A nanobody designed against a MarR family regulator

The target was a MarR family transcriptional regulator from Burkholderiaceae, possibly a single domain of it: MSAVQITPTQFSVVSALARMPDMTMAELAQAMVMERTTLVRVLQPLLRSGLVMAKLGGPCQRRLQLTLTEGGQTKLADALRHWQAAQEEFEAKFGRRQAASLRRELFRLTSE

The starting nanobody was: ELQLVESGGGLVQAGGSLTVSCAASGDISDIDIMGWSRQAPGKERELVAEIIILGTITYADTVKGRFTISRDNAKNTLYLQMNSLKPEDTAMYYCAATTYAGGITRDHWGQGTQVTVSG

The site considered here has a helical part, including target M25, R36, V40, L43 and L47, and a strand part, including target L56, R62, R63 and L64. Numbering is sequential along each chain and follows no antibody scheme. All structures and outcomes here are predictions from a structural model, plausible but untested by experiment. Each design was made from the best one so far, called the template. The first template was the starting nanobody, which could not be placed on the target with confidence.

The first design combined I31G and D32Y in CDR1, where neither original residue had a defined partner. The variant was predicted to bind less strongly than the template. It had no reliable pose either, so contacts could not explain the result.

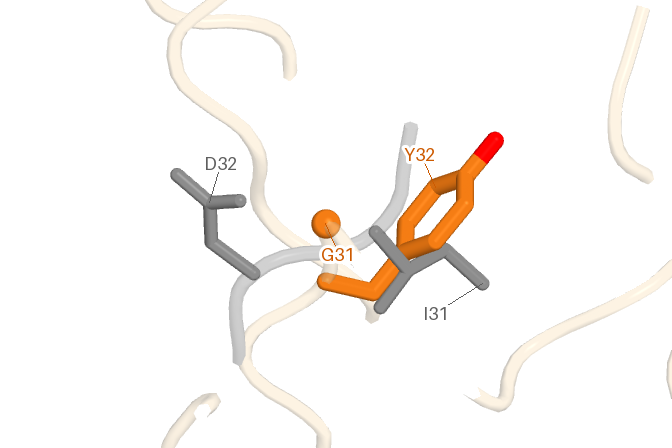
I31G and D32Y, with the old binder laid onto the new pose, old side chains gray and new ones orange; target residues, blue in close-ups, are too distant to be drawn here. The close-ups each come from a single predicted structure, whose polar contacts are dashed; the discussion ignores those that don't recur across predictions.

T105W replaced a small polar CDR3 residue, whose contacts were unknown, with a bulky aromatic one. With this substitution made, the template was expected to remain the better binder. The variant's placement was uncertain, leaving no structural explanation.

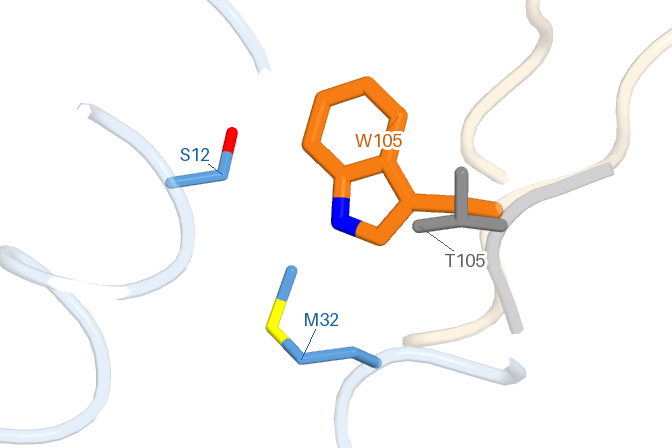
T105W with target S12 and M32, the old binder laid onto the new pose.

I53Y exchanged a branched aliphatic residue in CDR2, again without assignable contacts, for a phenolic ring. The predicted affinity fell. The larger side chain brought no dependable binding mode.

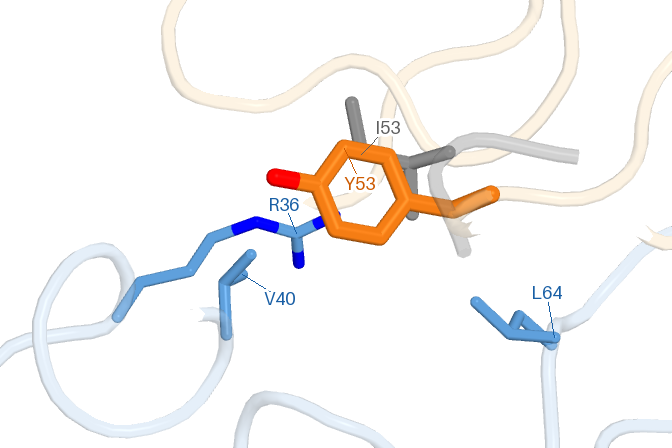
I53Y with target R36, V40 and L64.

E50Y removed a negative charge at the start of CDR2, where the glutamate had no established partner. In the model, this variant bound less strongly than the template, and its position on the target stayed unresolved.

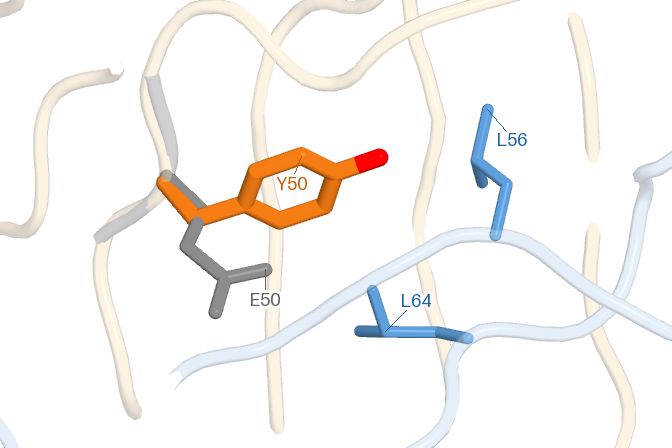
E50Y with target L56 and L64, the old binder laid onto the new pose.

D32P and E50L together replaced acidic residues in CDR1 and CDR2 of the same unplaced template. The template was predicted to be the better binder. With no trustworthy pose, the effect of proline on the loop could not be separated from the loss of either charge.

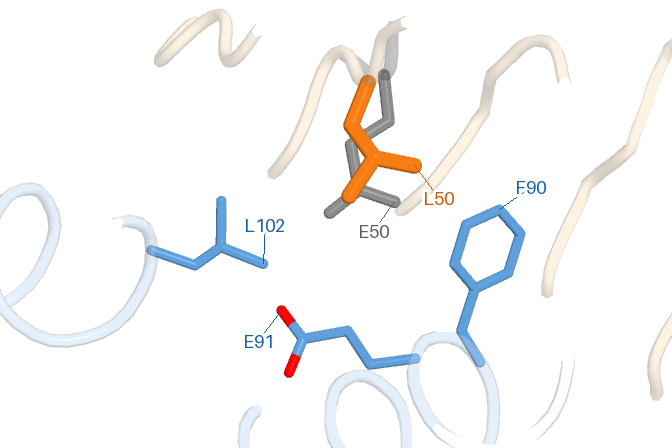
E50L with target F90, E91 and L102, the old binder laid onto the new pose.

E50D kept the charge of the CDR2 glutamate, whose partners were undefined, but shortened it by a methylene. Computed affinity dropped. No convincing pose emerged to explain why, and the starting sequence remained the template.

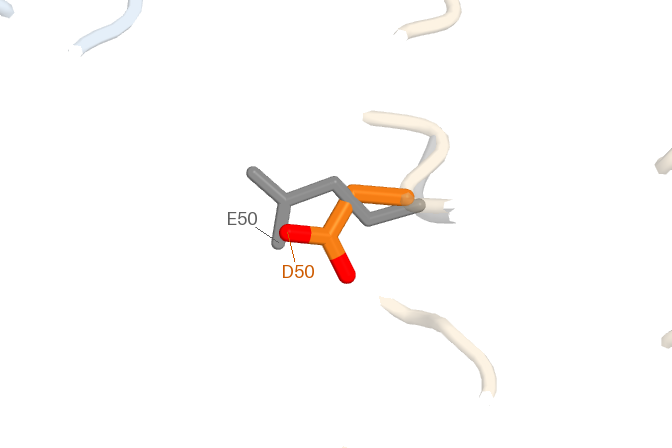
E50D, the old binder laid onto the new pose, with no target residue near enough to draw.

D30Y in CDR1 was paired with Y100N in CDR3, adding a ring to one loop and removing one from the other; neither old residue had known contacts. The variant was predicted to bind more strongly than the template. It also took up a defined pose, in which binder N100 hydrogen-bonded to the backbone of target R62 and lay against target R63, while binder Y30 only grazed target R36. Those contacts suggest that the asparagine mattered more, but neither substitution was tested alone. Both were carried forward.

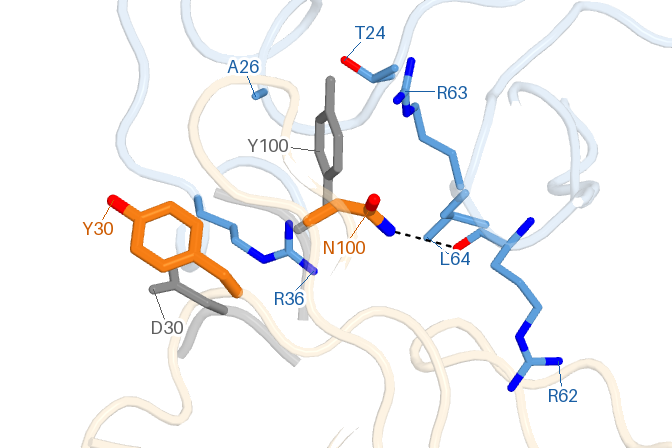
Y100N and D30Y with target T24, A26, R36, R62, R63 and L64.

The next design combined I33L in CDR1 with I52Y in CDR2. Binder I33 had rested against target L56 and R62, and binder I52 against target L56 and L64. The template was expected to be by far the better binder. The variant could no longer be placed reliably, perhaps because the strand surface fitted the isoleucines too closely to accept different branching or a large ring. The loss could not be assigned to either change.

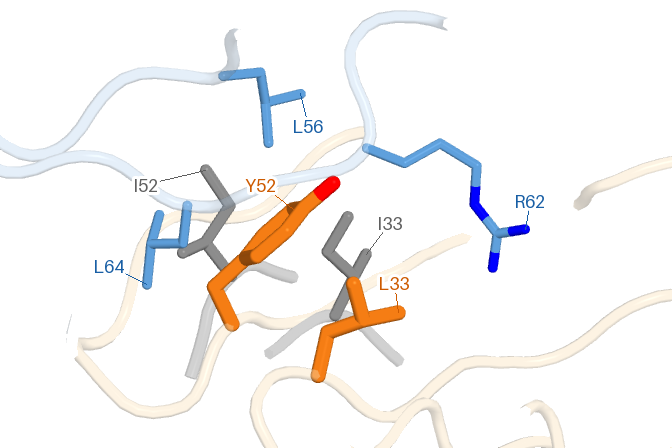
I52Y and I33L with target L56, R62 and L64.

D107E lengthened a CDR3 aspartate that had only just reached target R62. With the glutamate introduced, predicted affinity rose. Binder E107 formed a salt bridge with that arginine, probably because the extra methylene brought the carboxylate within range of the guanidinium group. This design became the template.

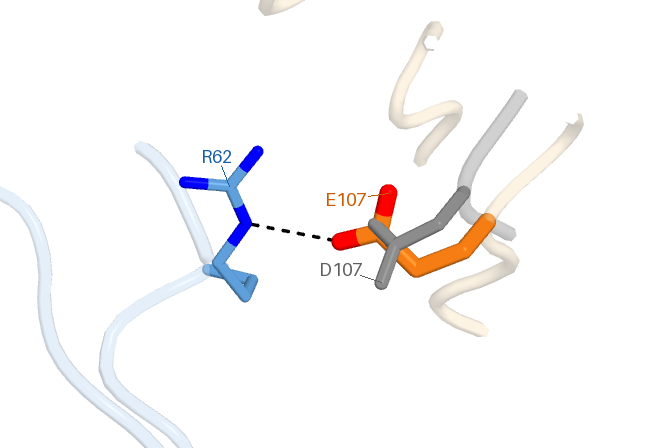
D107E with target R62.

D32Y, now on its own, replaced a CDR1 aspartate that had formed a salt bridge with target R36 and touched target L64. The modelled variant bound far less strongly than the template and lost its defined pose. Tyrosine cannot supply the negative charge, and its ring was probably difficult to fit where the small aspartate had sat.

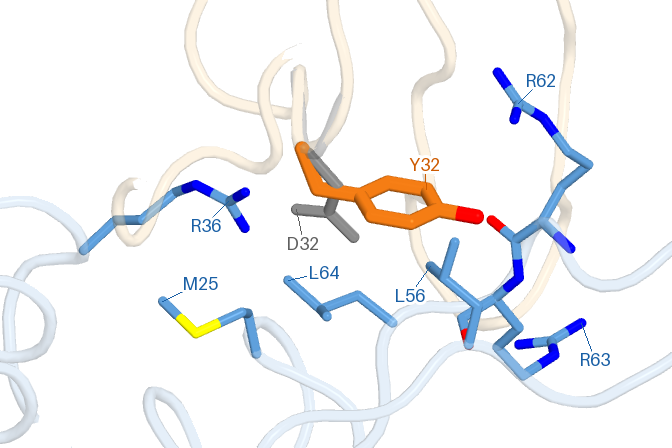
D32Y laid onto the earlier design's pose, with target M25, R36, L56, R62, R63 and L64.

L54Y altered the CDR2 leucine nestled among target M25, V40, L43 and L47. With this change made, the prediction favored the template by a wide margin. No reliable pose remained. That nonpolar helical patch seems suited to leucine, and a longer, rigid side chain ending in a hydroxyl probably matched neither its shape nor its chemistry.

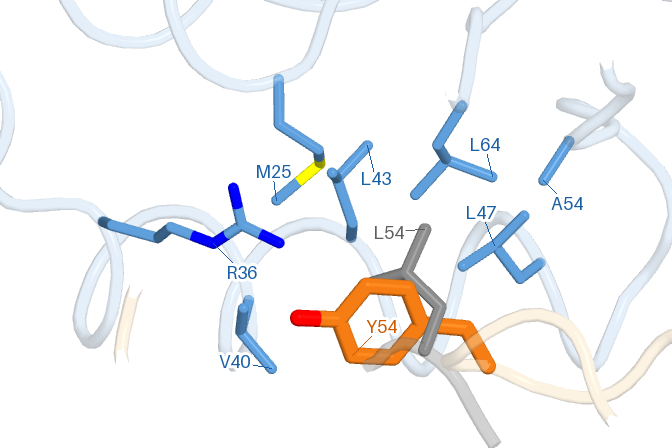
L54Y with nearby target residues, including M25, V40, L43 and L47.

S29R put a long, positive side chain at a CDR1 position whose backbone hydrogen-bonded to target R36. Predicted affinity held about steady. Binder R29 kept that bond, as one might expect of a main-chain interaction, which probably explains the tolerance. Elsewhere, the hydrogen bond from binder T105 to target R63 disappeared with no evident net cost. The substitution was not retained.

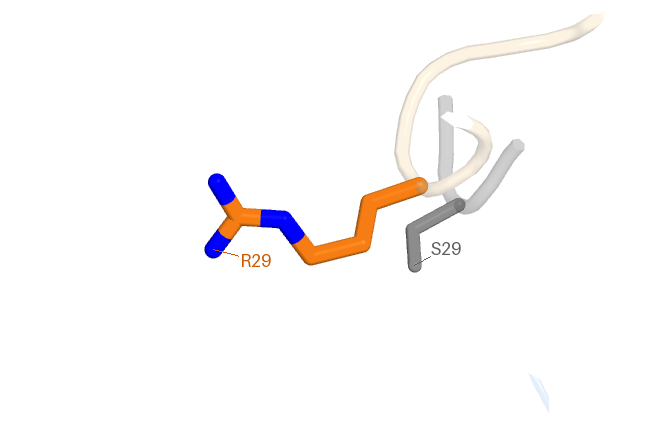
S29R, with no target residue near enough to draw.

I33Q in CDR1 was combined with the reversion E107D in CDR3. The isoleucine had lain against target L56 and R62, and the glutamate had paired with the same arginine. This variant was computed to bind far more weakly than the template, and its placement became uncertain. An earlier template had held a pose with D107, which casts suspicion on the polar glutamine, although shortening the acid probably contributed as well.

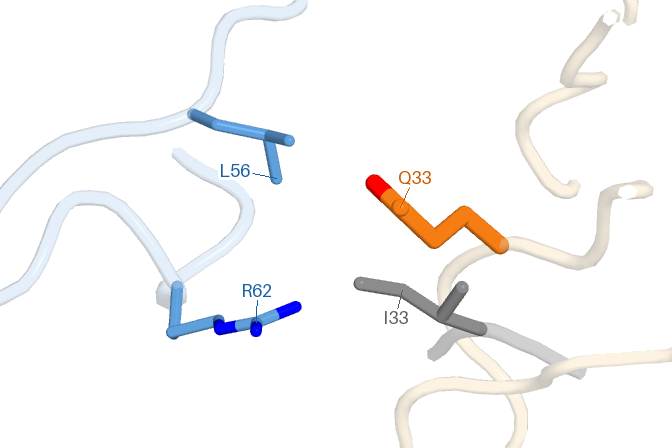
I33Q with target L56 and R62.

T98E introduced an acid in place of a CDR3 threonine that both hydrogen-bonded to target R62 and leaned against it. The template was predicted to be much the better binder, and the variant had no dependable pose. An opposite charge near an arginine was evidently not enough. Glutamate may have been too long for this position, or been repelled by binder E107, which already engaged that arginine.

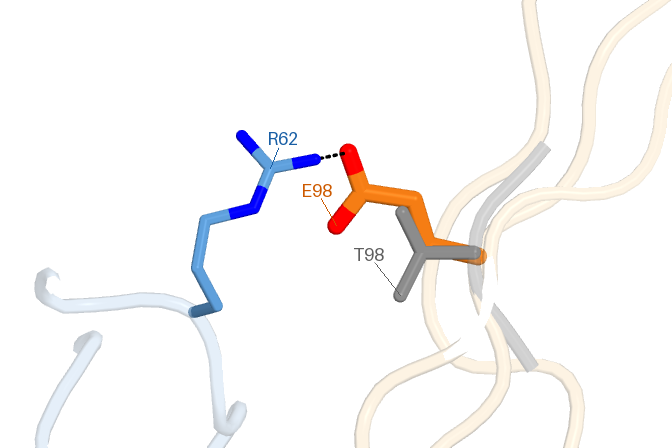
T98E with target R62.

T98V kept the shape of the same threonine beside target R62 but exchanged its hydroxyl for a methyl. Modelled affinity fell, though less than with glutamate. Valine preserved the packing but lost the hydrogen bond, and binder T105 also lost its bond to target R63. Since the latter had vanished harmlessly with S29R, the missing hydroxyl at binder position 98 was the likelier cause.

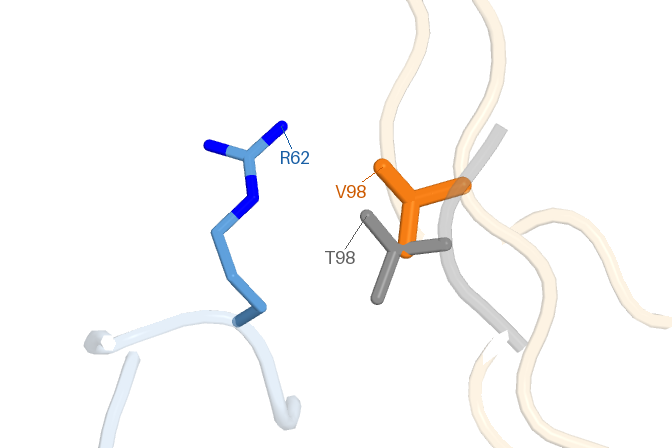
T98V with target R62.

I33E and L54V changed the CDR1 residue lying on target L56 and R62 together with the CDR2 residue contacting target M25, V40, L43 and L47. The variant was predicted to bind far less strongly than the template and could not be confidently positioned. A carboxylate beside target L56 may have been costly to bury, and valine may have been too short for the helical patch. Either could account for the result.

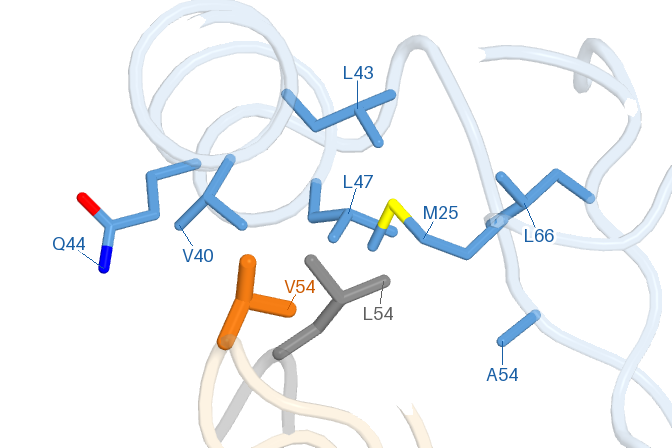
L54V with nearby target residues, including M25, V40, L43 and L47.

I53V trimmed one carbon from the CDR2 isoleucine that touched target V40. With this substitution, the template was far outperformed in predicted binding. Binder V53 now lay against target M25, while binder I52 lost contact with target L56 and binder T105 lost its hydrogen bond to target R63. These contacts alone do not explain so large a gain. A smaller residue may have let the loop settle better, which would fit the earlier setback with tyrosine here, albeit in a different background. The variant became the template.

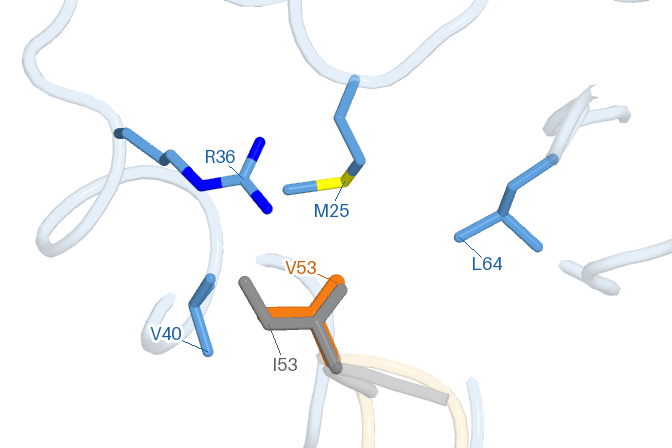
I53V with target M25, R36, V40 and L64.

D32E lengthened the CDR1 aspartate, which in this template touched target M25 and L64 and formed a salt bridge with target R36. Predicted affinity fell sharply. Binder E32 kept the salt bridge, packed against target R36 and L64, and even gained a hydrogen bond to the latter's backbone. However, neither it nor binder V53 contacted target M25 any longer, and binder T98 and T105 lost their packing against target R62. The longer side chain probably shifted the rest of the interface. Taken with D32Y, this suggests that size matters here even when charge is preserved.

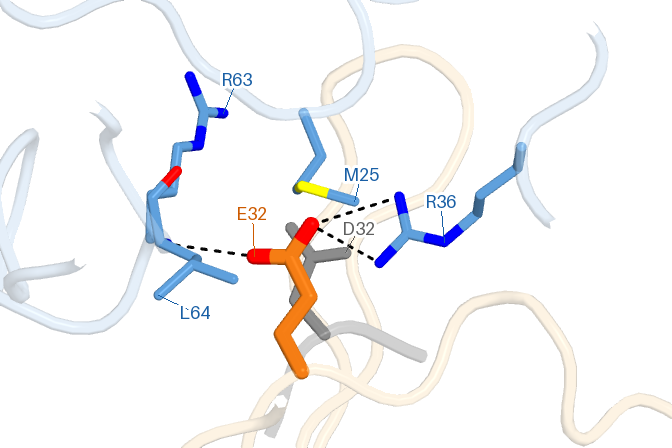
D32E with target M25, R36, R63 and L64.

The best design overall carried D30Y, I53V, Y100N and D107E. It was predicted to bind far better than the starting nanobody, with an interface modelled at moderate confidence. Its sequence was: ELQLVESGGGLVQAGGSLTVSCAASGDISYIDIMGWSRQAPGKERELVAEIIVLGTITYADTVKGRFTISRDNAKNTLYLQMNSLKPEDTAMYYCAATTNAGGITREHWGQGTQVTVSG

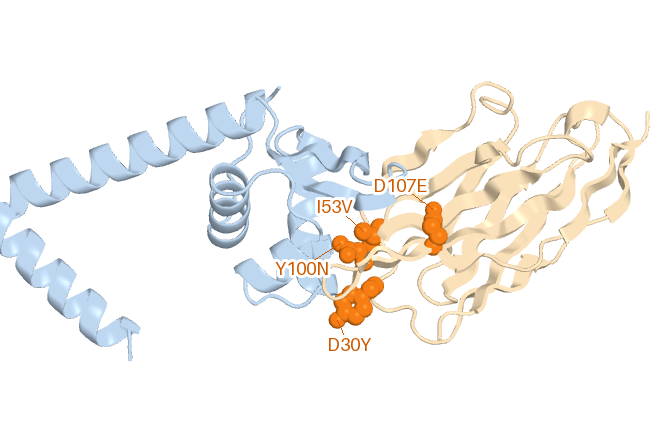
The whole final complex, with the target pale blue, the binder pale orange and the side chains that differ from the start as orange spheres.

The predictions favor a binder that covers this target's nonpolar surface with modestly sized aliphatic residues. In CDR2, that means leucine at 54 against target M25, V40, L43 and L47, a small valine at 53 against target M25, and isoleucine at 52 against target L64. They also favor acids of the right length beside the target's arginines. Target R36 is best met by a short aspartate at binder 32, supported by backbone hydrogen bonds from binder S29 and I31. Target R62 is best met by the longer glutamate at binder 107, alongside a salt bridge from binder E50, the hydroxyl of binder T98, and packing from binder I33 and T105. Binder N100, which ended up against target T24, is supported only as a pair with Y30, and the side chain at binder 29 appears tolerant of change.

The predictions argue against tyrosine in place of the aliphatic CDR2 residues, larger side chains at binder 32, and replacing the small hydrogen-bonding threonine at binder 98. Polar residues at binder 33 also look unfavorable, though they were tried only in combination. Above all, conservative substitutions should not be assumed neutral on this surface, where one extra methylene improved predicted binding at binder 107 and greatly weakened it at binder 32.